The starting design was a 112-residue nanobody (VHH) modelled against a bacterial DUF2185 domain-containing protein. All structures and binding effects described here were computed, and only experiments could confirm them.

Target: MKKFFILGEQIKQLVPSDLGGCFITDRVAVDGQKIGYMYREEADRPEDSGWRFFSGDESQDYIDDLSHTGVYAVNTAANYDPDIIPYLDTPAPCMFEKVDGSHSYQKVESWS

Starting design: EVQLVESGGGLVQAGGSLRLSCVASGITSLSAFMAWYRQPPGNERDWVATIIASFKDYADSVKGRFTVSRDNAKNTLYLQMNSLEPEDTATYYCWDRFRKIWGQGTLVTVSS

The predicted pose of the binder on its target:
Amino acid sequence: MKKFFILGEQIKQLVPSDLGGCFITDRVAVDGQKIGYMYREEADRPEDSGWRFFSGDESQDYIDDLSHTGVYAVNTAANYDPDIIPYLDTPAPCMFEKVDGSHSYQKVESWS
Amino acid sequence: EVQLVESGGGLVQAGGSLRLSCVASGITSLSAFMAWYRQPPGNERDWVATIIASFKDYADSVKGRFTVSRDNAKNTLYLQMNSLEPEDTATYYCWDRFRKIWGQGTLVTVSS
């Protein structure tokens, strides 16, 4: 049984519930790391927001083991790291990384 | 110590294909947050492709021609380059976005 970093009764309503579901790795949801990377992909189902959230220190082998990733409401992700909130209405596809030492994200792309 | 070493570069005719490899050592698994950049002669380093978990994105100039992938069993990141053009001539680098480390680079020269 996983011991989540934030208990369900401690989850506050920070964003609308109709934003849908997302994936969050256990580095965030269990180990309590902040969200260092996130992307939104086109989703096949209306209940899936397309958002996928990561701490940023995950290896690919860690992510390939599906037991390390859970399905959550987007509101739960916002509770783990409220810094994501201003970006949640960005349309798919998009990819963001947290700027070192800040509360802001930048798009992951070549920009001189 | 973690090191990235690119290989697979060389001289190729326009319209041809190459597959670049980036091998990581000093770790048991690649970071999930990897990218390819290139530096044309006399120019700045430009973003080419990003892979975050299974999500992939590409610079407009290479979209549809280049594919990023990985083989975690070999700790190797790949860049498959098809329909090469002379403007693809550059030194190609892999980038571990989490660790902030560059490989040594592999030169690709595309002749007309």

Numbering runs sequentially along each chain and follows no antibody scheme. The binder's F33 in CDR1 and I52, A53 and F55 in CDR2 covered a largely hydrophobic target surface that included Y37, Y39, F54, I63, M95 and V108. Beside it, binder S29, R70, N72 and the CDR1 backbone made hydrogen bonds along the target's E58 to D64 stretch. In CDR3, R97 and K100 formed salt bridges with target E97 and D100, while F98 rested on target G56 and D57. Framework W47 lay against target E109 and S110.

## Variant 1: I52T

I52T was predicted to weaken binding severely. In the starting design, this CDR2 isoleucine sat among target Y37, Y39, M95 and V108, whereas the threonine variant could not be placed reliably. A smaller side chain carrying a hydroxyl probably covered that nonpolar patch poorly.

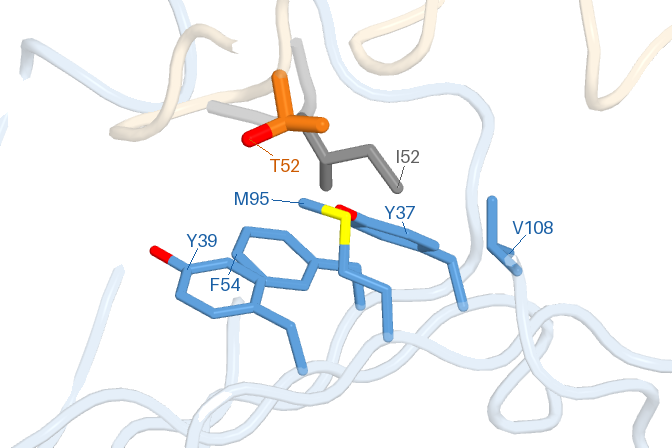
I52T near target Y37, Y39, M95 and V108, with the old side chain in gray, the new one in orange and target residues in blue. Throughout, dashed lines are the polar contacts of just the one model drawn; the discussion ignores those that don't recur across predictions.

## Variant 2: K100N

K100N was computed to be highly unfavorable. The CDR3 lysine had paired with target D100, and without it the binding mode became uncertain. Asparagine is shorter and neutral, so loss of the salt bridge was a likely cause.

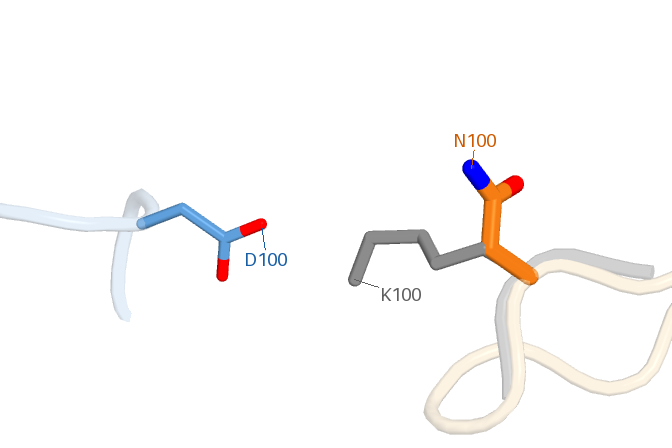
K100N beside target D100, with the variant laid onto the earlier design's pose.

## Variant 3: F33Y

F33Y in CDR1 was expected to hurt badly. Phenylalanine had contacted target Y37, F54, G56 and E58, but tyrosine gave no dependable model of the complex. The added hydroxyl may have been hard to accommodate, since it needs both room and a polar partner.

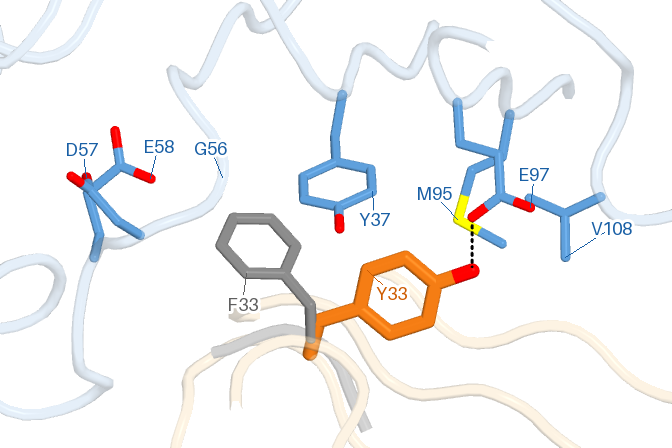
F33Y with nearby target residues including Y37, G56, D57 and E58.

## Variant 4: A53D+F55G

The CDR2 pair A53D+F55G was predicted to destabilize the complex greatly. Binder A53 had touched target F54 and I63, and binder F55 had covered target Y39, P93 and M95. No convincing arrangement emerged for the variant. Aspartate brought charge to a nonpolar contact and glycine removed an entire side chain, so either could have been responsible.

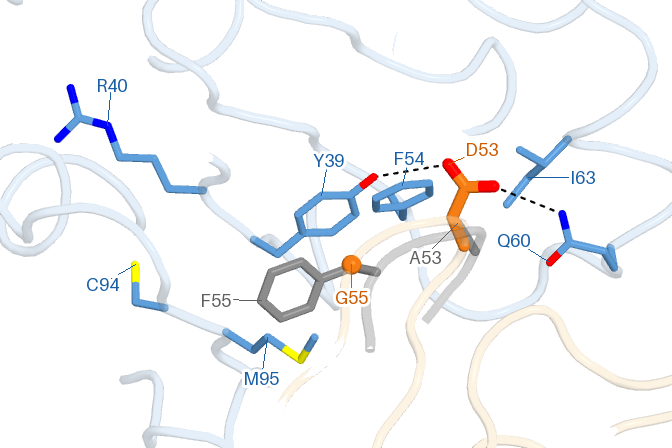
A53D+F55G near target Y39, F54, I63 and M95.

## Variant 5: F55P

F55P was expected to hurt substantially. The ring that had lain on target Y39, P93 and M95 was gone, and the new contacts could not be assigned with confidence. Proline has little reach, lacks a backbone NH and restricts the chain, any of which might have disturbed CDR2.

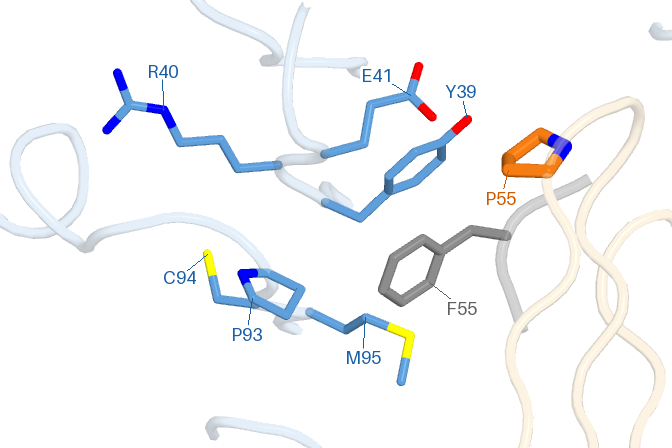
F55P near target Y39, P93 and M95.

## Variant 6: S29L+F55W

Together, S29L+F55W were predicted to weaken binding sharply. Leucine could not reproduce the hydrogen bonding of the serine hydroxyl to target D61, and tryptophan may have been too bulky for the site on target Y39, P93 and M95. The variant's placement was unreliable, and the two effects could not be separated.

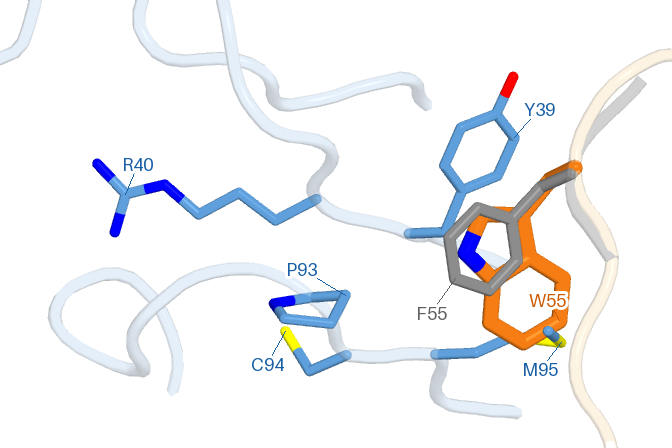
F55W near target Y39, P93 and M95, with the variant laid onto the earlier design's pose.

## Variant 7: R97H

R97H was computed to be strongly unfavorable. The CDR3 arginine had formed a salt bridge with target E97 while leaning on target V108, and histidine yielded no trustworthy binding geometry. Being shorter and mostly uncharged at neutral pH, it probably served neither role well.

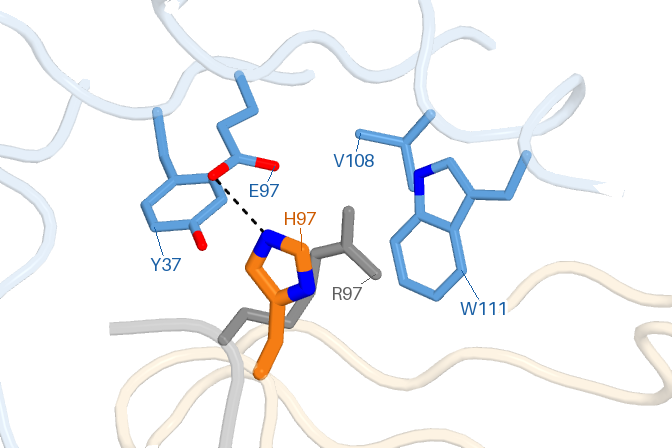
R97H near target Y37, E97, V108 and W111.

## Variant 8: F98A

F98A was predicted to strengthen binding, and this variant replaced the starting design as the incumbent. The CDR3 phenylalanine had rested on target G56 and D57, whereas alanine only grazed G56. Reduced contact does not itself explain a gain, but a large hydrophobic ring may have been a poor match for a glycine and an acidic residue.

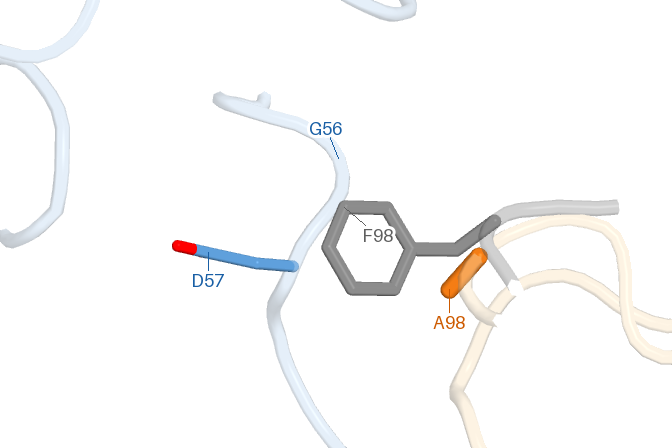
F98A beside target G56 and D57.

## Variant 9: A32N+K100H

Added to the incumbent, A32N+K100H was predicted to destabilize the complex severely. Binder A32 had shared a backbone hydrogen bond with target E58 and touched target I63, while binder K100 had paired with target D100. The variant could not be positioned with any certainty. Asparagine may have crowded CDR1, and histidine probably gave up the charge pair, but neither was tested alone.

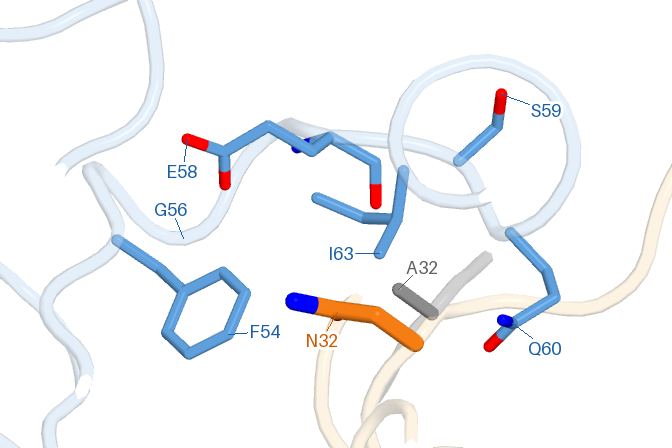
A32N among target residues including E58, Q60 and I63.

## Variant 10: F55I+A98P

F55I+A98P was expected to help, and both substitutions were carried forward. Isoleucine kept the contacts with target Y39 and M95 and exchanged P93 for W111. Proline settled against target Y37 and G56, where alanine had scarcely reached the surface.

Elsewhere, binder D57 gained packing and a hydrogen bond with target W111, binder S29 lost part of its hold on target D61, and binder T50 left target M95. Isoleucine preserved hydrophobic character and proline may have stiffened CDR3, but the credit belonged to the pair.

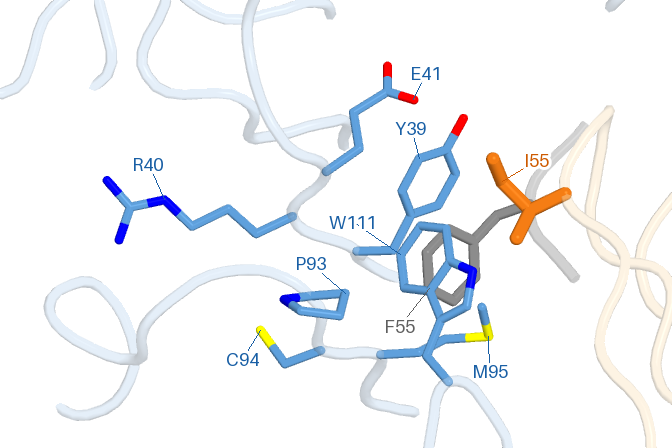
F55I near target Y39, P93, M95 and W111.

## Variant 11: I52M

I52M was predicted to stabilize the complex and joined the incumbent. By this stage the isoleucine contacted target M95 and V108, and methionine extended that coverage to target Y37 and Y39. Binder S54 also gained a hydrogen bond to target Y39, and binder R97 came against target Y37. A longer, flexible side chain that stayed nonpolar seemed to follow this surface better.

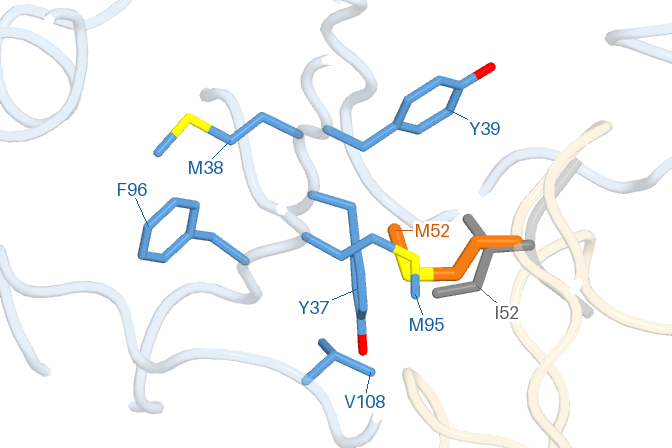
I52M among target Y37, Y39, M95 and V108.

## Variant 12: F33L

F33L was computed to be very unfavorable. Phenylalanine had spanned target Y37, F54 and G56, but leucine retained only Y37, suggesting that the broad, flat ring was needed to fill the site. Binder S29 and L30 regained contacts with target D61 and Q60, while binder A32 lost its packing on Q60 and the binder's own Y37 and T50 lost hydrogen bonds to target E109.

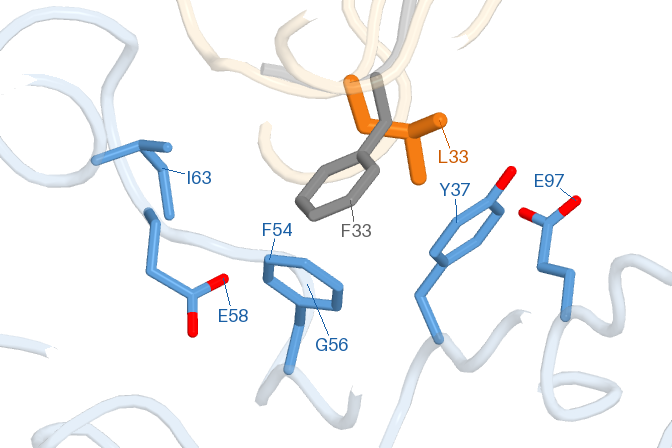
F33L near target Y37, F54 and G56.

## Variant 13: S31T+R97Q

S31T+R97Q was predicted to weaken binding greatly. Serine and threonine alike only skimmed the target's G56 and E58 to Q60. Glutamine stayed against target Y37 but lost V108, and a hydrogen bond to target E97 replaced arginine's salt bridges with E97 and E109. The contacts pointed toward R97Q as the cause, although this variant did not isolate it.

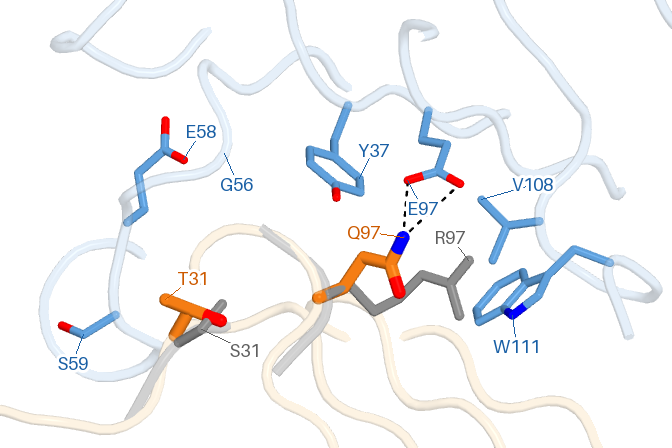
S31T+R97Q with target residues including Y37, G56, E58, E97 and V108.

## Variant 14: K56N

K56N in CDR2 was computed to be favorable and was kept. Lysine had only brushed target W111, and asparagine made no persistent target contact, so local interactions did not explain the result.

Elsewhere, hydrogen bonds appeared from binder S29 to target D61 and from the backbones of binder L30 and A53 to target Q60. Binder M52 lost contact with target V108, and binder S54 lost its bond to target Y39. The benefit may have come indirectly, from a shift in how the loops sat.

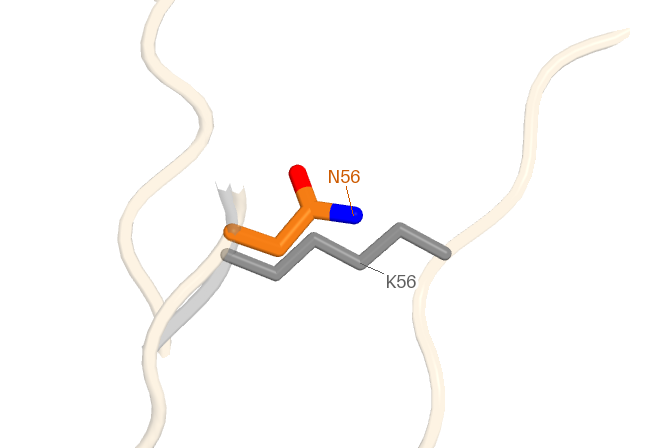
K56N, with no target residue close enough to be drawn.

## Variant 15: M52Y

M52Y was expected to hurt. Methionine had contacted target Y37 and M95 in the incumbent. Tyrosine added target M38, Y39 and V108, along with hydrogen bonds to the backbones of target M38 and F96. These richer contacts did not account for the decline, though fitting a rigid ring and burying its hydroxyl may have cost more than they returned.

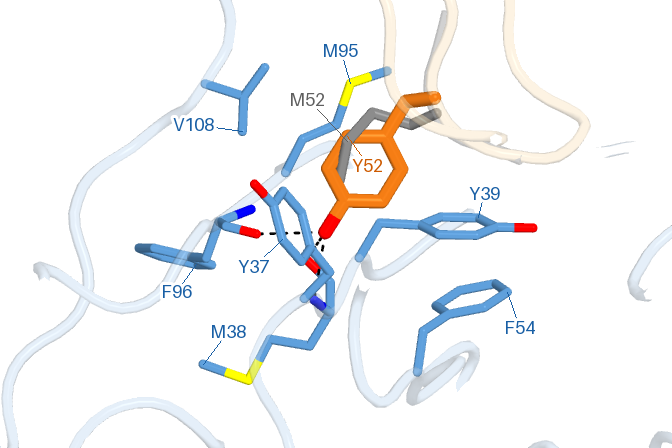
M52Y among target Y37, M38, Y39, M95, F96 and V108.

## Variant 16: F33Y

F33Y, now made in the updated incumbent, was predicted to destabilize the complex. Tyrosine preserved the contacts with target Y37, F54 and G56 and added a hydrogen bond to target E58. That bond perhaps failed to repay the removal of water from both polar groups. The penalty was smaller than in the starting design, but phenylalanine was preferred in both backgrounds.

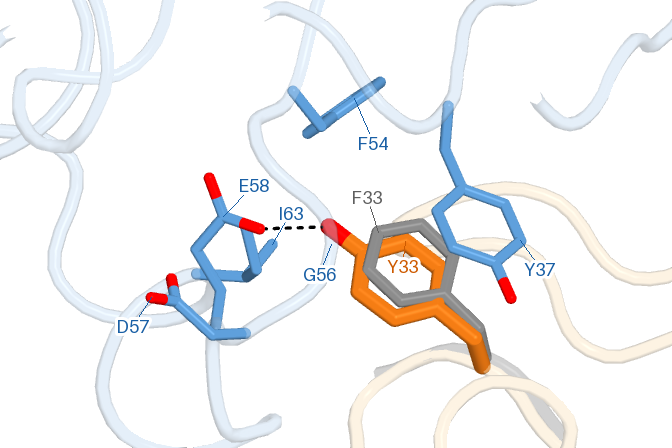
F33Y near target Y37, F54, G56 and E58.

## Variant 17: S29N

S29N was predicted to leave binding essentially unchanged, and the incumbent kept its serine. That serine had touched and hydrogen-bonded to target D61, whereas asparagine lay against target S59. The D61 bond therefore appeared dispensable, at least with another small polar residue at this CDR1 position.

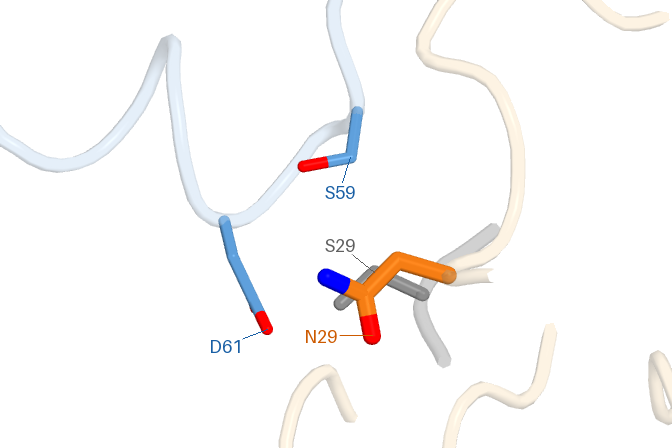
S29N beside target S59 and D61.

## Variant 18: R97K

R97K was expected to hurt considerably. Lysine kept the contact with target Y37 and the salt bridge to E97, and added one to E109, but it no longer reached target V108. Binder A53 also lost its backbone bond to target Q60, although binder M52 and S54 gained contacts. Positive charge alone seemed insufficient, and arginine's length and flat guanidinium group probably mattered too.

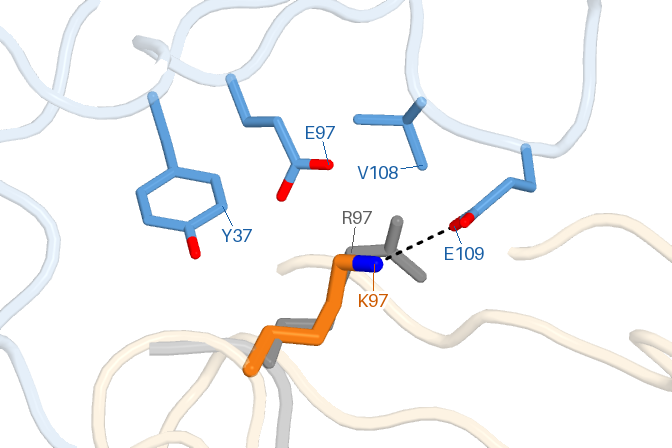
R97K near target Y37, E97, V108 and E109.

## The final design

The best design overall was variant 14, which carried I52M+F55I+K56N+F98P relative to the start. It was predicted to bind far more strongly than the starting design, and its interface was modelled with confidence.

Final design: EVQLVESGGGLVQAGGSLRLSCVASGITSLSAFMAWYRQPPGNERDWVATIMASINDYADSVKGRFTVSRDNAKNTLYLQMNSLEPEDTATYYCWDRPRKIWGQGTLVTVSS

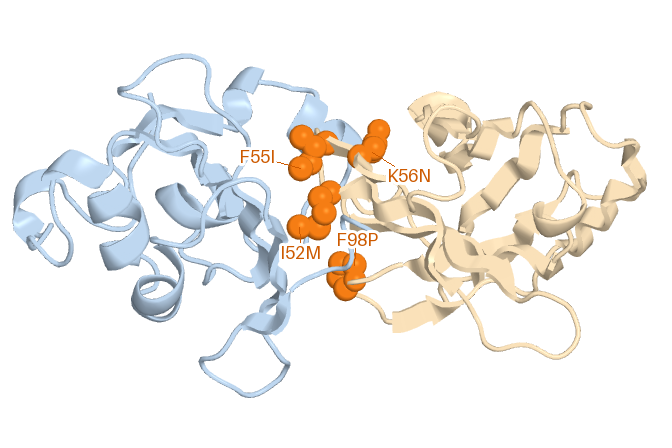
The whole final complex, with the target in pale blue, the binder in pale orange and the side chains that differ from the start as orange spheres.

## What the target wants from a binder

The predictions favored well-fitted nonpolar side chains over target Y37, Y39, F54 and M95. That meant phenylalanine at binder position 33, flexible methionine at 52 and a hydrophobic residue such as isoleucine at 55. In CDR3 they favored arginine at 97, combining a salt bridge to target E97 with packing on Y37 and V108, and lysine at 100 opposite target D100. A compact residue suited binder position 98, either alanine or the proline that arrived with F55I, and asparagine was preferred to lysine at 56. Hydrogen bonds from CDR1 and framework R70 and N72 to the target's E58 to D64 stretch completed the modelled interface.

The predictions argued against hydroxyl-bearing side chains at binder positions 33 and 52, leucine at 33, proline at 55, and giving up R97 or K100. They also cautioned against judging a substitution by its added contacts, since tyrosines that made new hydrogen bonds still fared worse than the nonpolar residues they replaced.